Designing a minibinder against bacterial ribosomal protein uL18

The target was uL18, a protein of the large subunit of the bacterial ribosome. The site was an exposed face of its beta sheet, together with the surrounding loops.

Target sequence: MAFNKNLRRSRIKRSVRKKISGTDARPRLSVFKSNTGIYAQLIDDLKGHTLAQASSKELGNKANINVSTSKEVGKKLAERAVAGGLTEVVFDRNGYLYHGNVKALAEGAREGGLKF

Starting binder, 66 residues: SIEMAMRVLRRSLRQFEFDDEQEVREFVRHMYGDRFSERELEYIIDEMIEFFRELQAEREAEAQNQ

Co-folded model of the target and the binder:
């Protein structure tokens, strides 16, 4: 037991980190990036509802993913959310560094009126 | 809960039109990899791949009927 303590503590540290959970009042902004698309959603994890979504696919089928398109996706998501009465979200930073296209999406969302 | 996660995922697959099964697998792991055991995650992935195949078959049938 003591021999495995460092390995166990490292695993516990990863698995115990605070998990972000979205609600209808403060939904989770989730970003997914693949080779072919950038996708964003506002999620109420308690009810299993997506309150707003946007993706690069809406901008043109098979469009290249860059800072400009990522920012437009973020702005479109925010405009839809604000139209629905949402302003405050929790940004889910799991899995991505905050730069490049992910940063651009987040900046577009802020320009569109979301607060996080 | 698995039911809530699958509700979100099914809507995502309808709305986003992912390109292939690998993109769907990556999406599910990104969205829920930290929230479920590996066994639960494989179950969710298998269900979403089956659903994706159904959506793709519908899309292909529509294209052939042009």
């Amino acid at each position: 037991m003591a021999f495995n303590k460092n390995l166990r503590r490292s695993r516990i540290k990863r698995s115990v980190r605070k998990k972000i959970s979205g609600t209808d009042a403060r939904p989770r902004l989730s970003v997914f990036k693949s080779n072919t698309g950038i996708y964003a959603q506002l999620i109420d994890d308690l009810k299993g509802h997506t309150l707003a979504q946007a993706s690069s696919k809406e901008l043109g089928n098979k469009a290249n993913i860059n800072v400009s398109t990522s920012k437009e996706v973020g702005k479109k998501l925010a405009e839809r959310a604000v139209a629905g009465g949402l302003t405050e979200v929790v940004f889910d930073r799991n899995g991505y560094l905050y730069h490049g296209n992910v940063k651009a999406l987040a900046e577009g969302a802020r320009e569109g009126g979301l607060k996080f | 809960s698995i039911e809530m996660a699958m509700r979100v995922l099914r809507r995502s697959l309808r709305q986003f039109e992912f390109d292939d099964e690998q993109e769907v697998r990556e999406f599910v792991r990104h969205m829920y990899g930290d929230r479920f055991s590996e066994r639960e995650l494989e179950y969710i992935i298998d269900e979403m791949i089956e659903f994706f195949r159904e959506l793709q078959a519908e899309r292909e049938a529509e294209a052939q009927n042009q």

All structures and binding effects described here were computed, and none was measured.

The binder had three helices. Helix 1 lay against the target loop around Gly48, while the following loop and helix 2 covered the sheet near target Phe32 and Tyr39. Each step made substitutions in the template, meaning the best design up to that point. Residues belong to the binder unless marked as the target's.

1. Arg7 to Leu, Glu26 to Val, Met31 to Ile and Arg35 to Thr, when placed in the starting template, left predicted binding about where it was. Leu7 in helix 1 still touched target Gly48 but could not hydrogen-bond to the backbone of target Lys47. In helix 2, Val26 stayed on target Phe32, while Ile31 only grazed target Ser30. In the next loop, Thr35 lost a hydrogen bond to the backbone of target Ile20 but also removed a positive charge from beside target Arg28, so losses and gains may have cancelled. The template was kept.

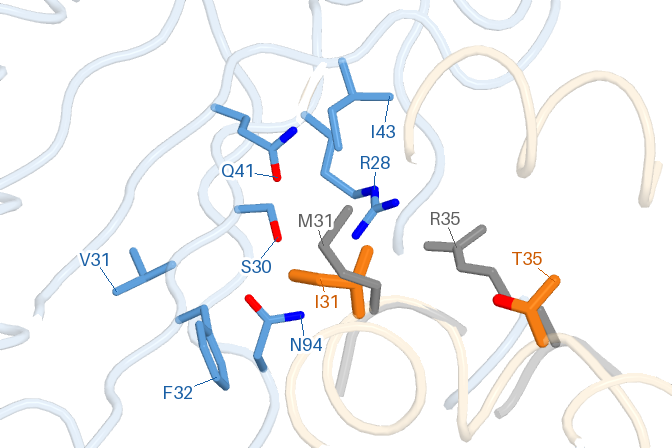
Met31 to Ile and Arg35 to Thr, with old side chains in gray, new ones in orange and target residues, including Arg28, Ser30 and Gln41, in blue. Throughout, dashed lines are the polar contacts of just the one model drawn; a bond that most other predictions lack is treated as absent in the text.

2. In comparison to the template, the binder carrying Arg11 to Gln and Glu26 to Asp showed a gain in predicted affinity. Arg11 in helix 1 had hardly engaged the target. Gln11 hydrogen-bonded to the backbone of target Gly48 and to both backbone and side chain of target Thr50, and rested against target His49. An amide can donate and accept hydrogen bonds, which suits exposed backbone. Asp26 simply kept the contact with target Phe32, so Gln11 was the likelier contributor, though it was not tested alone. Both were carried forward.

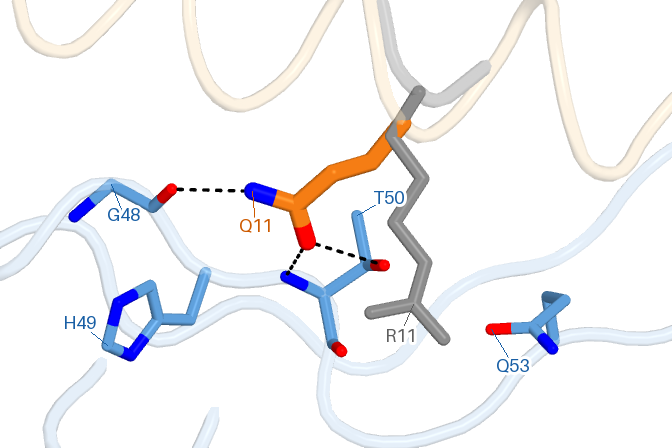
Arg11 to Gln beside target Gly48, His49, Thr50 and Gln53.

3. Arg35 to Lys probably made no difference to modelled binding. Either side chain put a positive charge near target Arg28, so the electrostatics of this loop presumably changed little. Arg35 stayed.

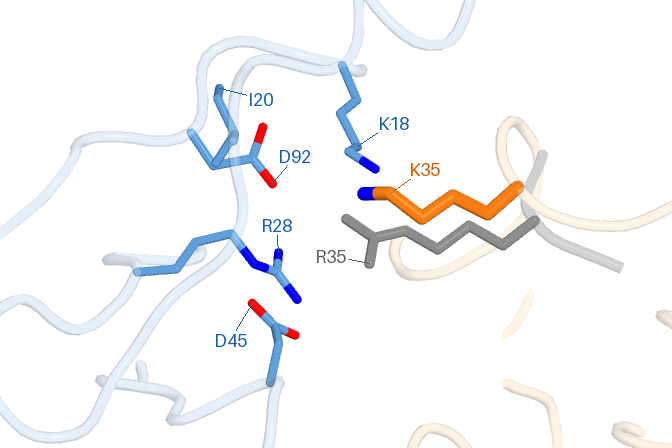
Arg35 to Lys with target Ile20, Arg28, Asp45 and Asp92.

4. The variant with Glu17 to Pro, Leu41 to Ile, Ile45 to Leu and Glu50 to Pro was predicted to be affinity-enhancing. Pro17 sat against target Lys57, which the glutamate had only brushed, and its ring may have stiffened the loop after helix 1. The other substitutions lay in helix 3, without lasting target contacts. Elsewhere, Met4 reached target Leu46 and Arg35 gained a salt bridge to target Asp92. The credit could not be divided, and all four entered the template.

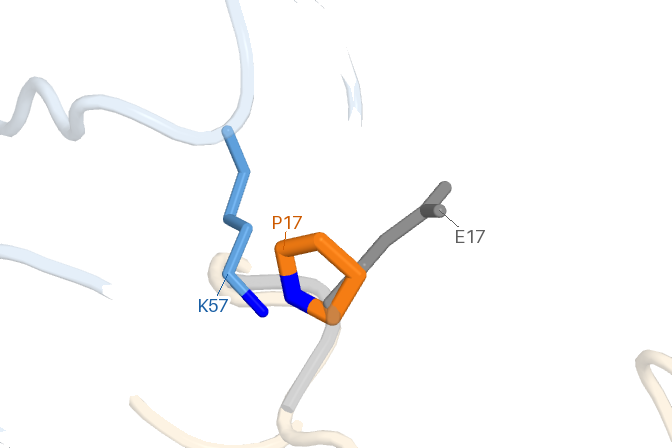
Glu17 to Pro next to target Lys57.

5. The model suggested that Met4 to Gln, Met31 to Thr and Arg35 to Glu hindered recognition of the target. Met4 had lain along target Leu46, Lys47 and Gly48, and glutamine traded part of that packing for a hydrogen bond to the backbone of target Leu46. Thr31 made only glancing contacts where methionine had rested on target Ser30. Glu35 lost the links to target Ile20 and Asp92 and brought a negative charge near target Asp45, a plausible source of repulsion. The set was dropped.

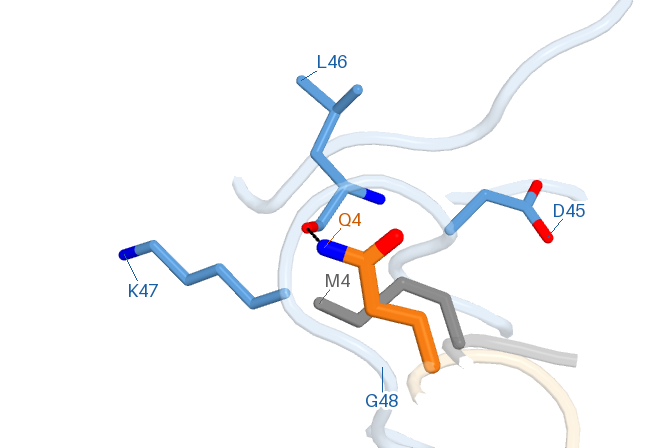
Met4 to Gln alongside target Asp45, Leu46, Lys47 and Gly48.

6. Relative to the template, the Phe36 to Leu variant was predicted to bind better. Neither side chain, in the loop after helix 2, held a contact with the target, although Arg7 regained its hydrogen bond to the backbone of target Lys47. The benefit was presumably indirect, perhaps through the way the loop settled. Leu36 was adopted.

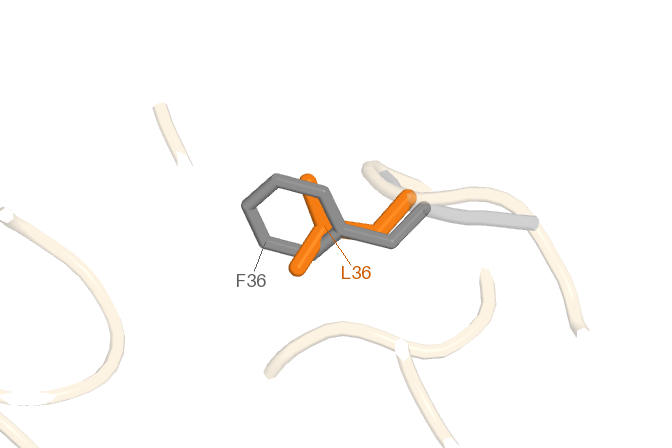
Phe36 to Leu, with no target residue near enough to draw.

7. Glu23 to Asp, His30 to Phe and Asp34 to Gly, placed in the template, shifted predicted binding unfavorably. Glu23 in helix 2 had hydrogen-bonded to target Ser34, Thr36 and Tyr39, and aspartate, one carbon shorter, apparently could not reach them. Phe30 stayed against target Phe32 and Tyr96 but lacked the ring nitrogen that had bonded to the backbone of target Val31. Loop position 34 was marginal to the interface either way. The lost hydrogen bonds were a likely cause, and the template stood.

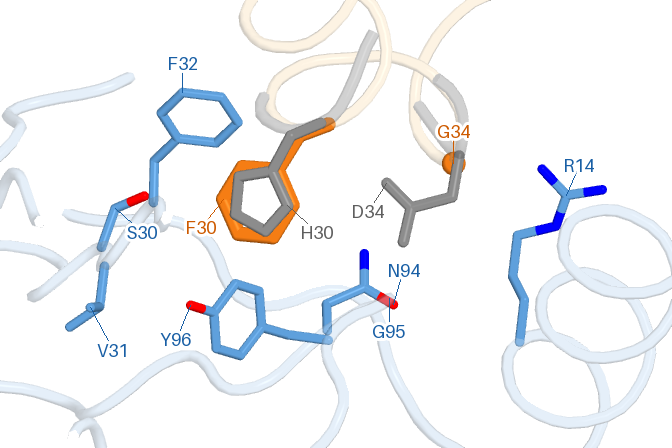
His30 to Phe and Asp34 to Gly near target Arg14, Val31, Phe32 and Tyr96.

8. Compared with the template, the binder carrying Glu3 to Met, Arg10 to Tyr and Phe52 to Tyr gained computed affinity. Positions 3 and 10 in helix 1 and position 52 in helix 3 had no persistent target contact before or after, so the contacts did not explain the result. All three were carried forward.

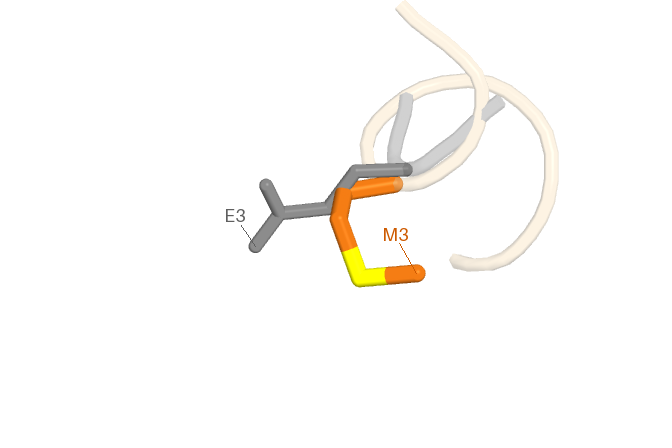
Glu3 to Met, with no target residue within drawing distance.

9. Val8 to Gln with Phe16 to Ser was predicted to impair binding severely. Val8 in helix 1 had nestled against target Ile43 and Gly48. Gln8 kept those contacts and added hydrogen bonds to target Gln41, Gly48 and Thr50, but Gln11 lost bonds to the latter two. In the loop, Phe16 had spanned target Tyr39, Gln41, Gln53 and Ser55, whereas serine only touched target Tyr39 and bonded to target Gln53. The new polar contacts seemingly could not repay these losses, and the pair was discarded.

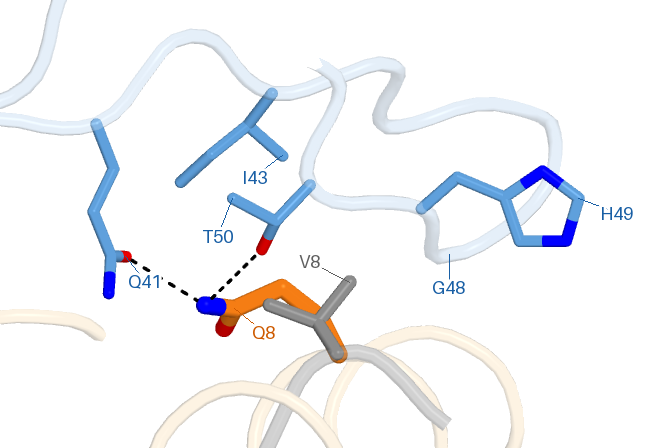
Val8 to Gln among target Gln41, Ile43, Gly48 and Thr50.

10. The variant with Arg7 to Lys, Phe16 to Leu and Phe27 to His was modelled as affinity-lowering. Lys7 kept the bond to the backbone of target Lys47 but lost arginine's bond to target His49. Leu16 covered much of phenylalanine's patch without reaching target Ser55. His27 in helix 2 still met target Phe32, with a smaller, more polar ring. Several modest losses may have added up, and none of the substitutions was kept.

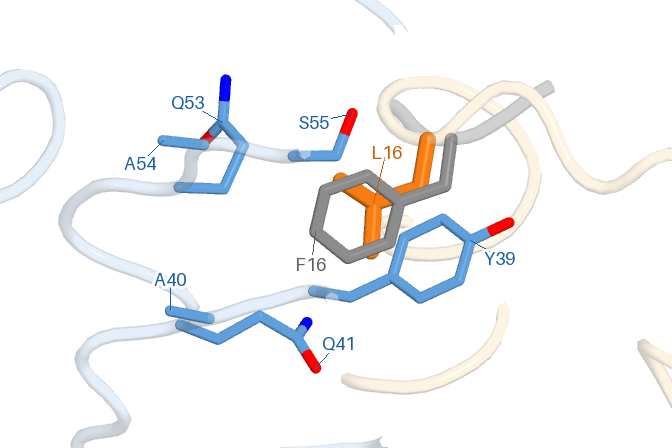
Phe16 to Leu over target Tyr39, Gln41, Gln53 and Ser55.

11. The model suggested that Val8 to Phe, Gln11 to Arg and Pro17 to Gln greatly hindered recognition. Phe8 touched target Gln41 and Ile43, but positions 4, 7 and 8 all lost contact with target Gly48, as if the bulky ring had propped helix 1 away. Arg11 made none of glutamine's hydrogen bonds, and Gln17 only skimmed target Lys57. The salt bridge from Arg35 to target Asp92 also disappeared. The template was unchanged.

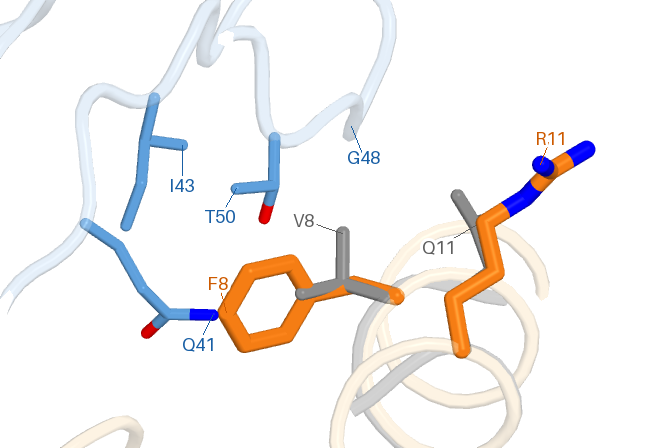
Val8 to Phe and Gln11 to Arg near target Gln41, Ile43, Gly48 and Thr50, with the old binder laid onto the new pose.

12. Relative to the template, the variant with Gln15 to Asn, Phe18 to Met, Met31 to Tyr and Asp34 to Gln was expected to bind far worse. The shorter Asn15 in helix 1 lost a hydrogen bond to target Thr50. In the loop, Met18 kept target Tyr39 but let go of target Phe32, and Gln34 had no stable contact. Tyr31 made new hydrogen bonds to target Ser30 and Gln41, yet neighboring His30 lost its bonds to target Val31 and Asn94. One residue's extra contacts may have come at its neighbor's expense. The set was rejected.

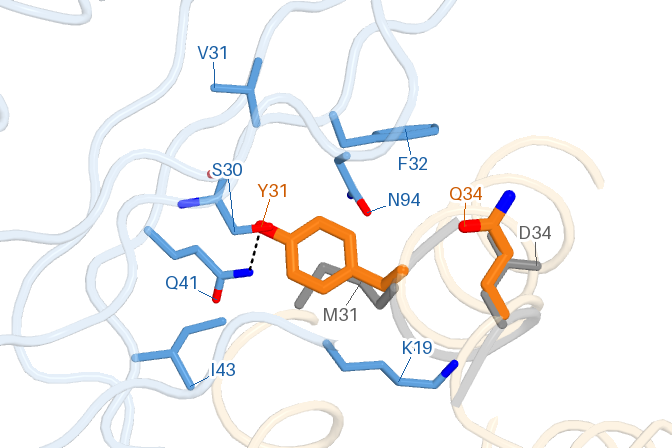
Met31 to Tyr and Asp34 to Gln with target Lys19, Ser30, Phe32 and Gln41.

13. Met4 to Leu, Phe27 to Val and Arg35 to Val, when placed in the template, moved computed binding in an unfavorable direction. Leu4 kept methionine's partners, and Val27 still touched target Phe32, though with less surface to offer. Val35 gave up the contact with target Lys19, the hydrogen bond to target Ile20 and the salt bridge to target Asp92. That bridge had been absent when Thr35 was tolerated in step 1, so arginine may have become more valuable since. Nothing was carried forward.

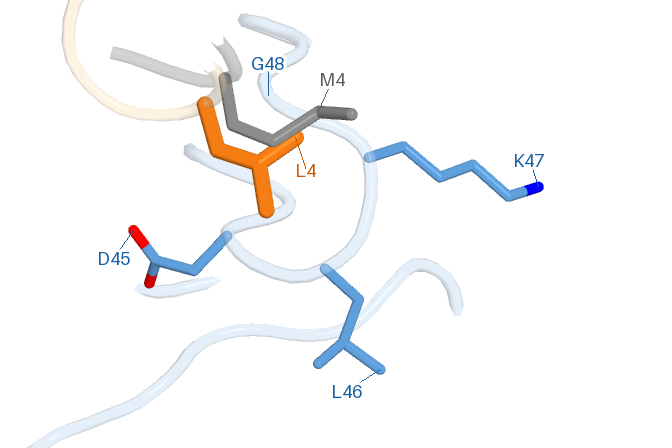
Met4 to Leu beside target Leu46, Lys47 and Gly48.

14. In comparison to the template, the binder carrying only Phe16 to Asn showed a large loss of predicted affinity. Asparagine retained target Tyr39 but no longer covered target Gln41, Gln53 or Ser55, and Gln11 lost a bond to target Thr50. This step isolated the importance of position 16. Although the patch was made of polar residues, it apparently favored a broad ring lying across them over a small amide. Phe16 stayed.

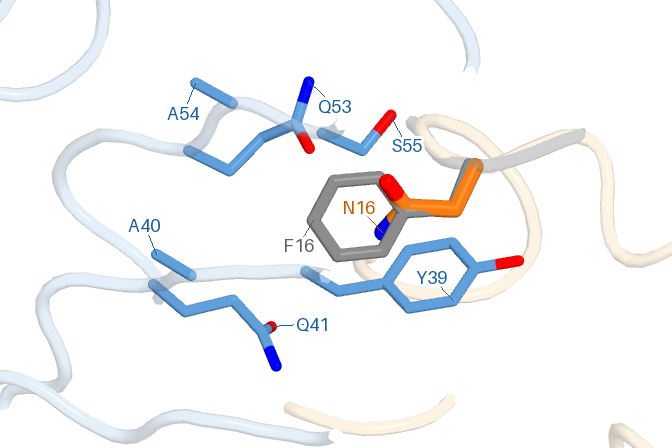
Phe16 to Asn above target Tyr39, Gln41, Gln53 and Ser55.

15. Val8 to Ile with Asp19 to Leu probably impaired binding, according to the model. Ile8 had the same partners as valine. Leu19 in the loop leaned on target Tyr39, giving up aspartate's hydrogen bond to target Thr36 and salt bridge to target Lys57. Nearby, Pro17 lost that lysine, and Phe18 moved onto it from target Phe32. The disturbed loop seemed the likelier cause, though Ile8 could not be cleared. Neither was kept.

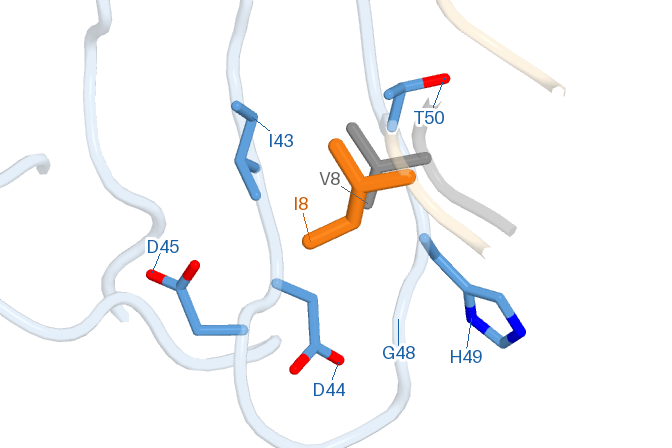
Val8 to Ile near target Ile43, Gly48 and Thr50.

16. The variant with Leu36 to Phe, Arg39 to Glu, Gln56 to Glu and Glu62 to Ala was computed to be affinity-lowering. None of these positions, in helix 3 and the loop before it, consistently touched the target, so the contacts offered no explanation. The result did agree with step 6, whose substitution it reversed. The template was retained.

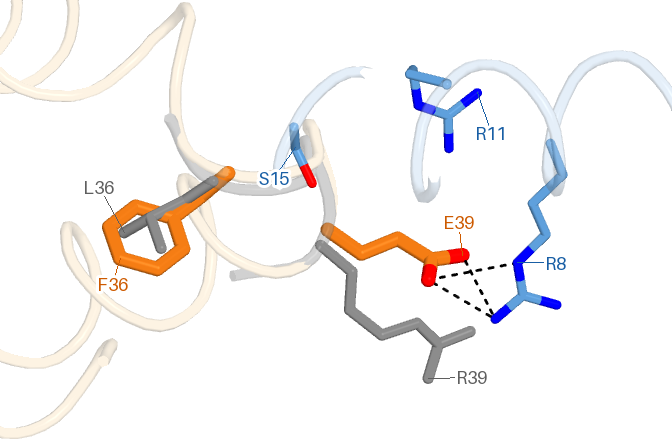
Leu36 to Phe and Arg39 to Glu with target Arg8, Arg11 and Ser15, the old binder being laid onto the new pose.

17. The model suggested that Val8 to Trp, Gln15 to Thr, Asp26 to Leu and Asp34 to Lys strongly hindered recognition. Trp8 touched target Gln41 and Ile43 and bonded to target Thr50, but left target Gly48. Met4 lost target Leu46 and Arg7 lost target Lys47 and Gly48, again suggesting that bulk at position 8 displaced helix 1. Thr15 dropped the bond to target Thr50, Leu26 remained on target Phe32, and Lys34 found no partner. The set was discarded.

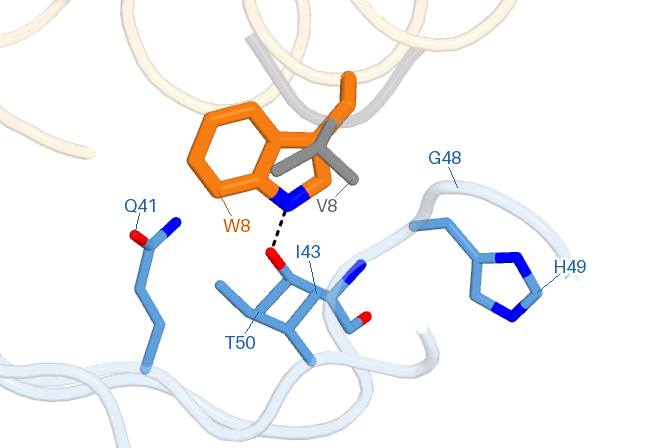
Val8 to Trp among target Gln41, Ile43, Gly48 and Thr50.

18. Relative to the template, the variant with Asp19 to Asn, Glu23 to Pro and Phe27 to Tyr was predicted to bind far worse. It could not be placed reliably on the target, so its contacts were unknown. The substitutions removed the carboxylates that had engaged target Ser34, Thr36, Tyr39 and Lys57 and added a hydroxyl to the ring that had met target Phe32. Proline may also have distorted helix 2. The template stood.

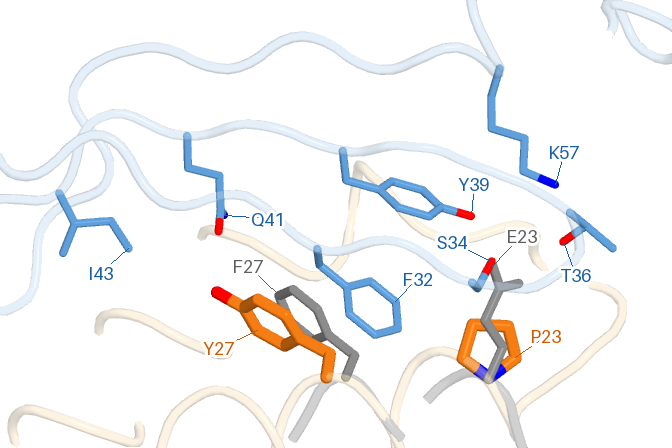
Glu23 to Pro and Phe27 to Tyr near target Phe32, Ser34, Thr36 and Tyr39, with the variant laid onto the earlier design's pose.

The best design was the template from step 8, predicted to bind far better than the start and with a confidently modelled interface. It carried Glu3 to Met, Arg10 to Tyr, Arg11 to Gln, Glu17 to Pro, Glu26 to Asp, Phe36 to Leu, Leu41 to Ile, Ile45 to Leu, Glu50 to Pro and Phe52 to Tyr.

Final sequence: SIMMAMRVLYQSLRQFPFDDEQEVRDFVRHMYGDRLSEREIEYILDEMIPFYRELQAEREAEAQNQ

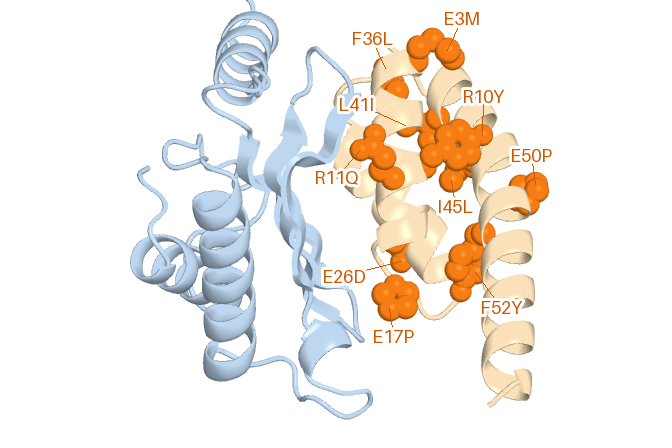
The whole final complex, with the target in pale blue, the binder in pale orange and side chains that differ from the start as orange spheres.

The predictions favored aromatic cover for the target's sheet. Phe16 across target Tyr39, Gln41, Gln53 and Ser55 had the clearest support, with Phe18 and Phe27 gathered around target Phe32. Against the target's Gly48 loop, they favored a close-fitting helix 1, with a small hydrophobic Val8, Met4 and Arg7 alongside, and the amide of Gln11 reaching the backbone.

The favored polar side chains, inferred from combined substitutions, matched their partners in charge and reach: Asp19 for target Thr36 and Lys57, Glu23 for the hydroxyls of target Ser34, Thr36 and Tyr39, His30 for target Val31 and Asn94, and, in the later templates, Arg35 for target Asp92. Leu36 helped without any steady target contact. Designs fared worse when they shrank Phe16, enlarged Val8, or removed or shortened the acids at 19 and 23, even where a replacement made new contacts of its own.